# Reading the interface between a minibinder and LpfB

The binder covers a surface of LpfB, a chaperone protein from Enterobacteriaceae, that centres on a strand of alternating basic and hydrophobic residues, with loops on either side. All structures and binding outcomes here come from computation, and none from experiment.

Target sequence: MLKMKIKNVLQIAVRTRLKLFYRPKGLPGSNLEAMKQLRFQCQNNQIVVNNDSAYNLTFNQFSINGQKIERAGMVLAKGKLNINLPAGTGNAHEVKYSIINDFGVAGEMLTKPIN

Starting binder, 65 residues: MKSLPFNPFEEVILESVELVSQDKDFYIFELPDGSKVKVKKKNILFSKGNQFVIQDEDPKFKPIQ

Folding the sequences together gives this model.
């Protein structure tokens, strides 16, 4: 039985998965300050990203010793994120990253040591 | 209709949410558990792609555990 092609009809019913960030007024600091206070540690062949701020931070770019990590994701407010070290990474000593700001644009590239 | 969660000390994220309807002043979102959240469009600080940043001037608490 030949399947009929239904042009554009399926587009009407597509349900898109969204993220809502609820930000109470009066949080200490700012998104800009929060992105600068991230800390990085190496444990168990992973980089542990520590976010002590009240803001959820979404990575735009992320690299370890110059090796890019695709889709590093988001570290939640007051949370941690574990990122596997790429194969062949020797002594992981630095992270370079940028964070997507409130306007959906990447902020400046920041460099942090891995401790 | 469910109020948005509130935590005065940190941003809260709601993931896997769907936009199910809207009018001139409001969006209606559906959470994964099927409950709905009504958001005033004026309380949206920014939206791009699949992300919305919401700041409520009159905060409400999350349901107490």

The binder's first and fifth strands form backbone hydrogen bonds along target Leu18 to Arg23. Each round makes one or more replacements in the binder and compares the variant with the parent sequence, meaning the best design so far.

## The fifth strand and nearby loops

Round 1. What happens when Gln51 changes to Met?

Result: Predicted affinity is about the same, and the parent sequence stays. Both side chains rest against target Phe21 from the fifth strand, so a polar tip seems optional here. Binder Ser16 and Glu18 lose their links to target Arg17 at no evident cost.

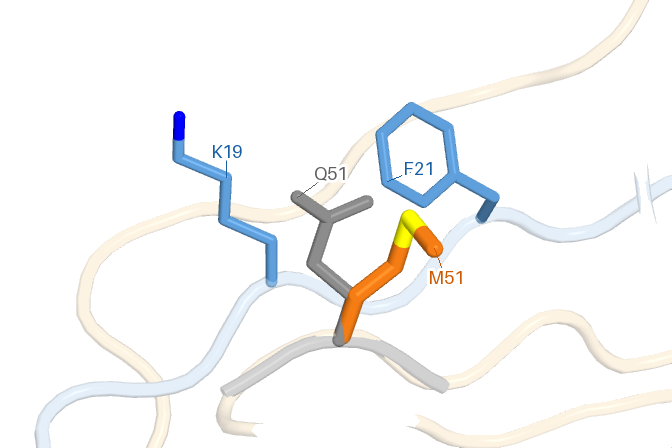
Gln51 to Met near target Lys19 and Phe21, with the old side chain gray, the new one orange and target residues blue. In every panel, a dashed line is a polar contact in that particular model; the discussion ignores those that don't recur across predictions.

Round 2. How does Glu57 to Asp fare, in the loop after that strand?

Result: The replacement is predicted to be harmless but is not kept. The shorter acid still touches target Lys25 but gives up the salt bridge, suggesting that this charge pair contributes little.

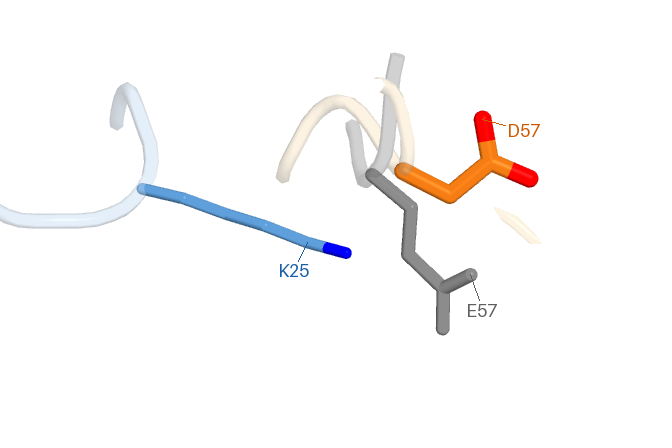
Glu57 to Asp beside target Lys25.

Round 3. What follows from combining Pro5 to Phe with Phe52 to Ile?

Result: The pair scores below the parent sequence and is dropped. Pro5, in a loop, only grazes target Tyr22, while Phe52 covers target Leu18 and Leu20 and hydrogen-bonds through its backbone to Lys19 and Phe21. The variant cannot be placed reliably on the target. Losing the aromatic cover is a plausible cause, but neither replacement is tested alone.

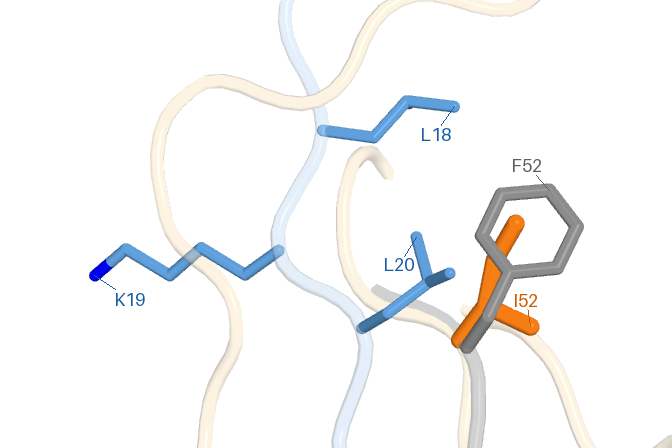
Phe52 to Ile near target Leu18, Lys19 and Leu20.

## The first strand and the loop leading into it

Round 4. What does Glu10 to Gln do?

Result: It comes out ahead in the prediction and becomes the parent sequence. From its loop, Glu10 contacts only target Ala54. Gln also reaches target Ala77 and Lys78 and hydrogen-bonds to the Ala77 backbone. An amide can donate a hydrogen bond where a carboxylate cannot, which may explain the gain.

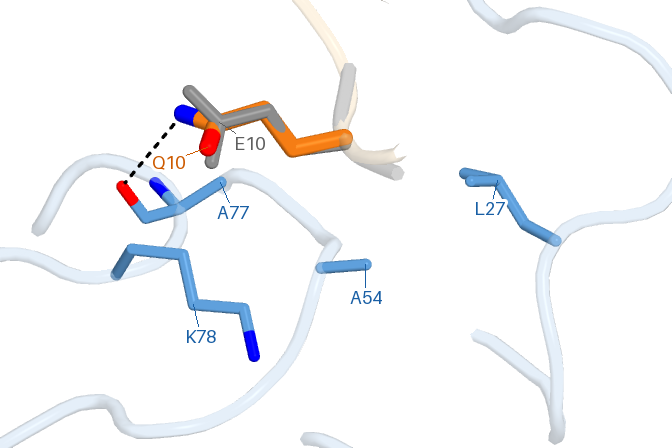
Glu10 to Gln among target Leu27, Ala54, Ala77 and Lys78.

Round 5. What is the effect of Val17 to Glu, in the first strand?

Result: This is a predicted loss, and Val stays. Val17 pairs with the backbone of target Leu18 and nestles against Leu18 and Leu20, whereas Glu merely brushes target Thr16. Binder Phe52 and Ile54 also lose packing on those leucines. A charge probably disrupts this hydrophobic cluster.

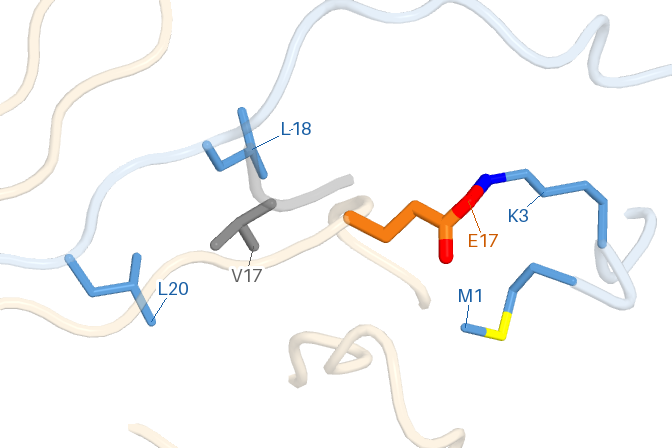
Val17 to Glu with target Met1, Lys3, Leu18 and Leu20.

## The margins of the interface

Round 6. How does Glu57 to Thr compare?

Result: The two score about level, so Glu remains. In this parent sequence, Glu57 lies against target Lys25 without a salt bridge, and neutral Thr makes the same contact.

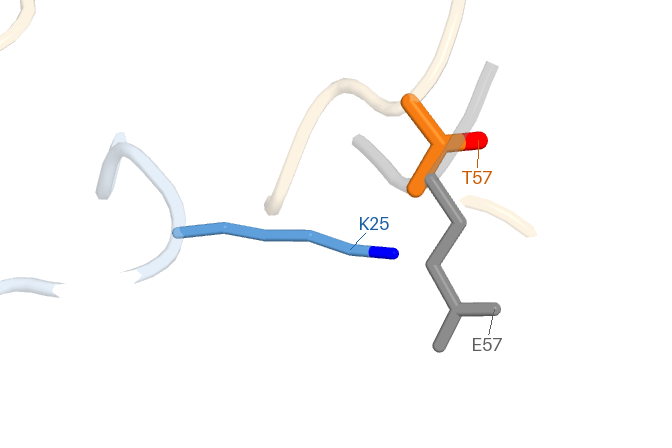
Glu57 to Thr beside target Lys25.

Round 7. And Glu57 to Lys?

Result: Predicted affinity hardly moves, and the parent sequence stands. Lys barely reaches target Lys25, and binder Glu18 loses its salt bridge with target Arg15. Acidic, neutral and basic residues all serve at position 57, perhaps because it is exposed to solvent.

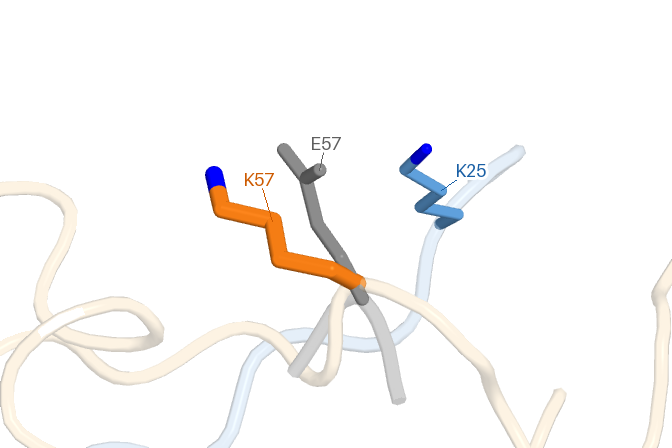
Glu57 to Lys beside target Lys25.

Round 8. What comes of Gln22 to Ser, farther along the binder's first strand?

Result: The prediction is essentially unchanged, and Ser is not adopted. Neither residue keeps a consistent contact with the target, which fits the indifference.

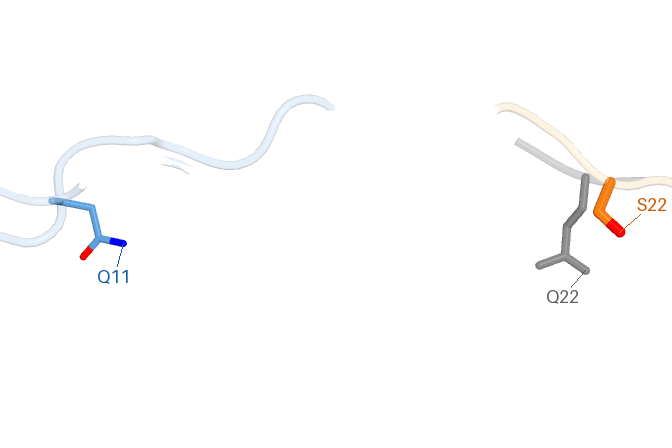
Binder Gln22 to Ser, shown with target Gln11.

Round 9. How does Phe6 to Ile fare in the binder's opening loop?

Result: It is predicted to be harmless, without displacing the parent sequence. Both side chains lean on target Tyr22, so an aliphatic group apparently does as well as a ring.

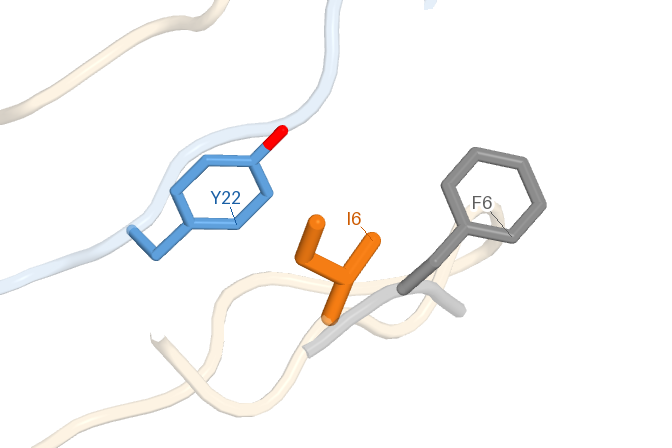
Phe6 to Ile beside target Tyr22.

## Around target Arg23

Round 10. What happens with Glu11 to Leu, just before the first strand?

Result: Predicted affinity is far lower, and Leu is rejected. Glu11 forms a salt bridge with target Arg23, lies against Tyr55, and hydrogen-bonds to the backbones of Ala54 and Asn56. No dependable pose emerges for the variant. Leu has neither a charge nor side-chain acceptors, so it probably cannot satisfy this polar site.

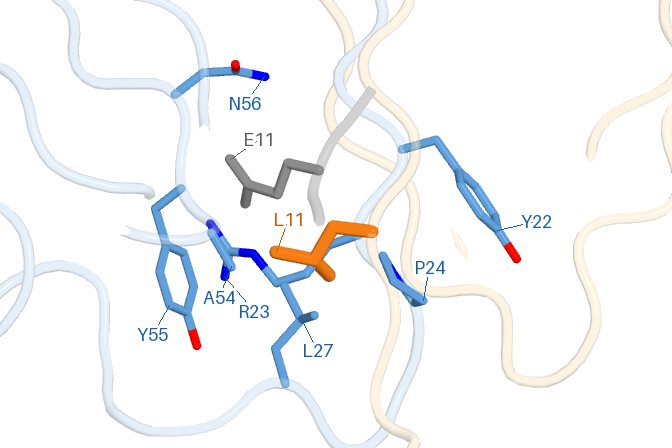
Glu11 to Leu, laid onto the earlier design's pose, near target Arg23, Ala54, Tyr55 and Asn56.

Round 11. What does Asp56 to Pro do at the end of the binder's fifth strand?

Result: The replacement is predicted to be helpful and is carried forward. Asp touches only target Tyr22, while Pro fits against Tyr22, Arg23 and Pro24. Binder Pro5 also settles onto Tyr22. The nonpolar ring may suit this surface better while stiffening the loop.

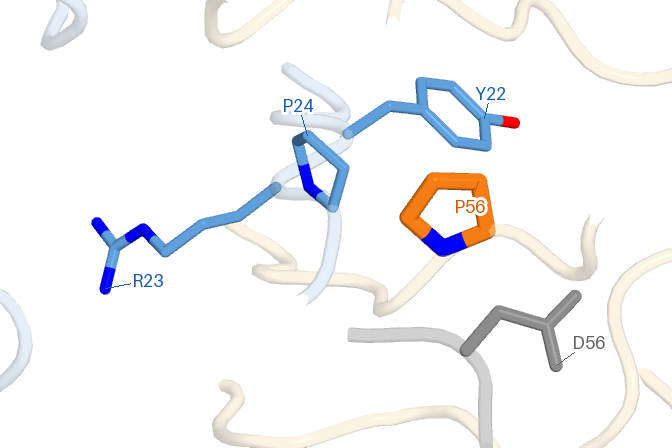
Binder Asp56 to Pro against target Tyr22, Arg23 and Pro24.

Round 12. What is the effect of Glu11 to Asp?

Result: The variant scores far below the parent sequence and is discarded. Asp keeps the salt bridge with target Arg23 and the bonds to the backbones of Ala54 and Asn56. A further hydrogen bond to Asn56 disappears, as does some packing by binder Pro5, Ile13 and Val53. The shorter side chain may strain the fit, but these contacts do not fully explain so large a drop.

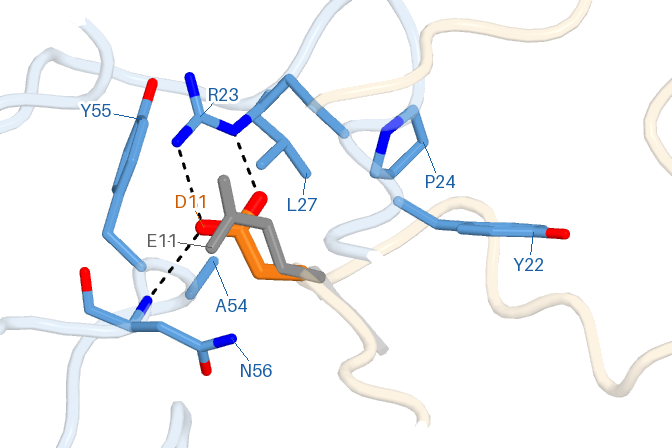
Glu11 to Asp near target Arg23, Ala54, Tyr55 and Asn56.

## Around target Phe21 and Phe103

Round 13. How does Ile13 to Leu compare, in the first strand?

Result: It comes out even in the prediction, and Ile is retained. Both isomers contact target Lys19, Phe21 and Met74, so the branching seems unimportant.

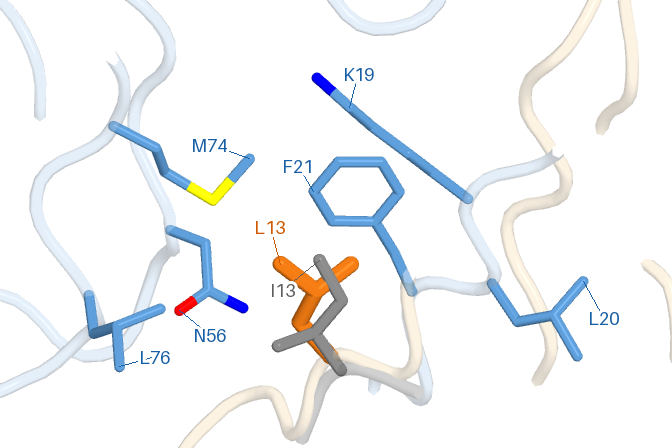
Ile13 to Leu among target Lys19, Phe21, Met74 and Leu76.

Round 14. What follows from Phe46 to Leu together with Lys48 to Ser, in the fourth strand?

Result: The pair gives a predicted gain and becomes the parent sequence. Leu46 touches target Asp102 and Phe103, as Phe did. Ser48 keeps the contact Lys made with Phe103 and adds a hydrogen bond to its backbone. That bond may help, but the credit cannot be divided between the replacements.

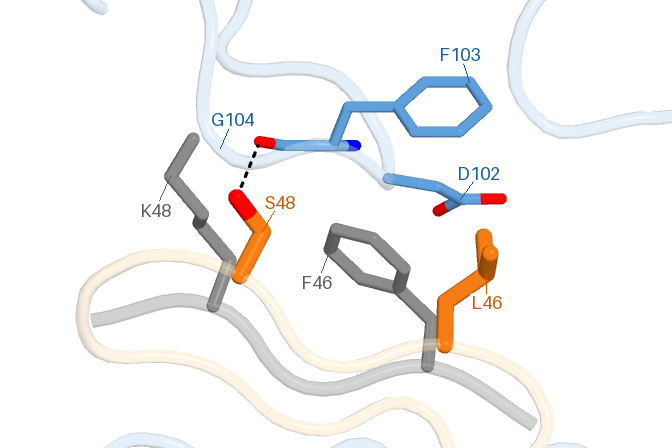
Phe46 to Leu and Lys48 to Ser beside target Asp102, Phe103 and Gly104.

Round 15. What does Ile13 to Ala do?

Result: Predicted affinity stays about level, and the parent sequence is unchanged. Ile contacts target Lys19, Phe21, Asn56 and Met74, while Ala reaches only Phe21. Binder Glu11 also loses a hydrogen bond to Asn56, so that bond alone is unlikely to explain round 12. Extensive contact evidently need not mean a large contribution.

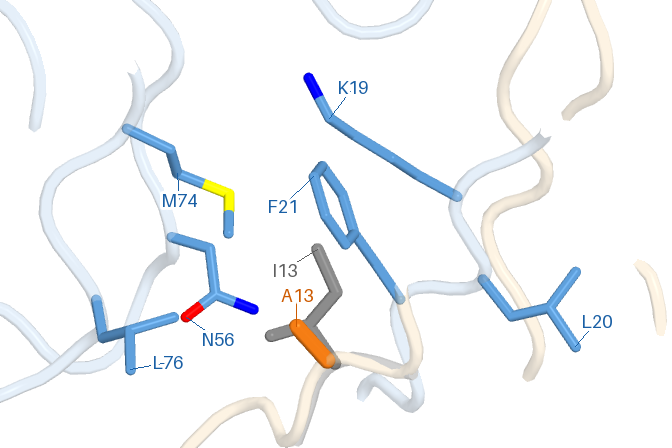
Ile13 to Ala among target Lys19, Phe21, Asn56 and Met74.

## Along target Leu18 to Pro24

Round 16. What happens when Phe52 to Tyr is combined with Pro56 to Asp?

Result: The variant falls far behind in the prediction and is not kept. Tyr52 preserves the backbone bonds to target Lys19 and Phe21 and lies against both Leu18 and Leu20. Binder Asp56 only skims target Arg23, giving up Pro's packing on Tyr22 to Pro24, and a renewed salt bridge from binder Glu57 to target Lys25 does not compensate. Undoing round 11 probably contributes. A hydroxyl among the leucines may also cost something, but Tyr is not tested separately.

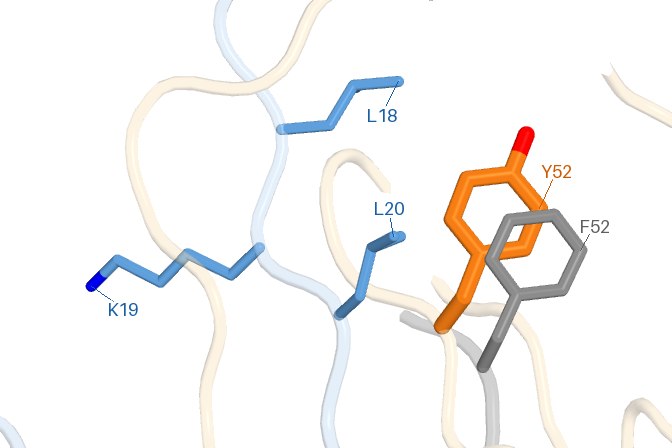
Phe52 to Tyr near target Leu18, Lys19 and Leu20.

## The assembled interface

The best design comes from round 14 and carries Glu10 to Gln, Phe46 to Leu, Lys48 to Ser and Asp56 to Pro. It scores far above the starting binder, and its interface is predicted with confidence.

Final binder: MKSLPFNPFQEVILESVELVSQDKDFYIFELPDGSKVKVKKKNILLSSGNQFVIQPEDPKFKPIQ

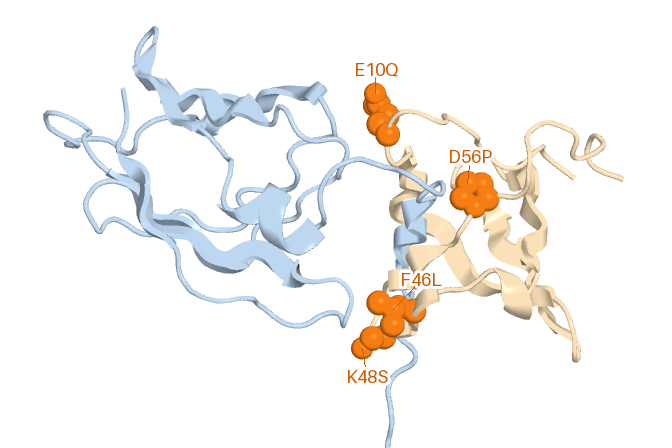
The final complex, with the target pale blue, the binder pale orange and side chains that differ from the start as orange spheres.

The predictions favor a binder that pairs its strands with target Leu18 to Arg23 and covers Leu18 and Leu20 with hydrophobic side chains. Binder Val17 belongs to that cover, as does Phe52, although its importance is inferred only from paired replacements. At position 11 they favor Glu, whose charge and length both appear to matter between target Arg23 and Asn56.

Around this core, predicted binding benefits from an amide at binder position 10 near target Ala77, Pro at 56 against target Tyr22 to Pro24, and Leu46 with Ser48 beside target Phe103. Binder positions 6, 13, 22, 51 and 57 tolerate the replacements tried, and the outlying salt bridges seem to add little. The choices to avoid are an acid at 17, Leu or Asp at 11, and a return to Asp at 56, with caution about replacing Phe52.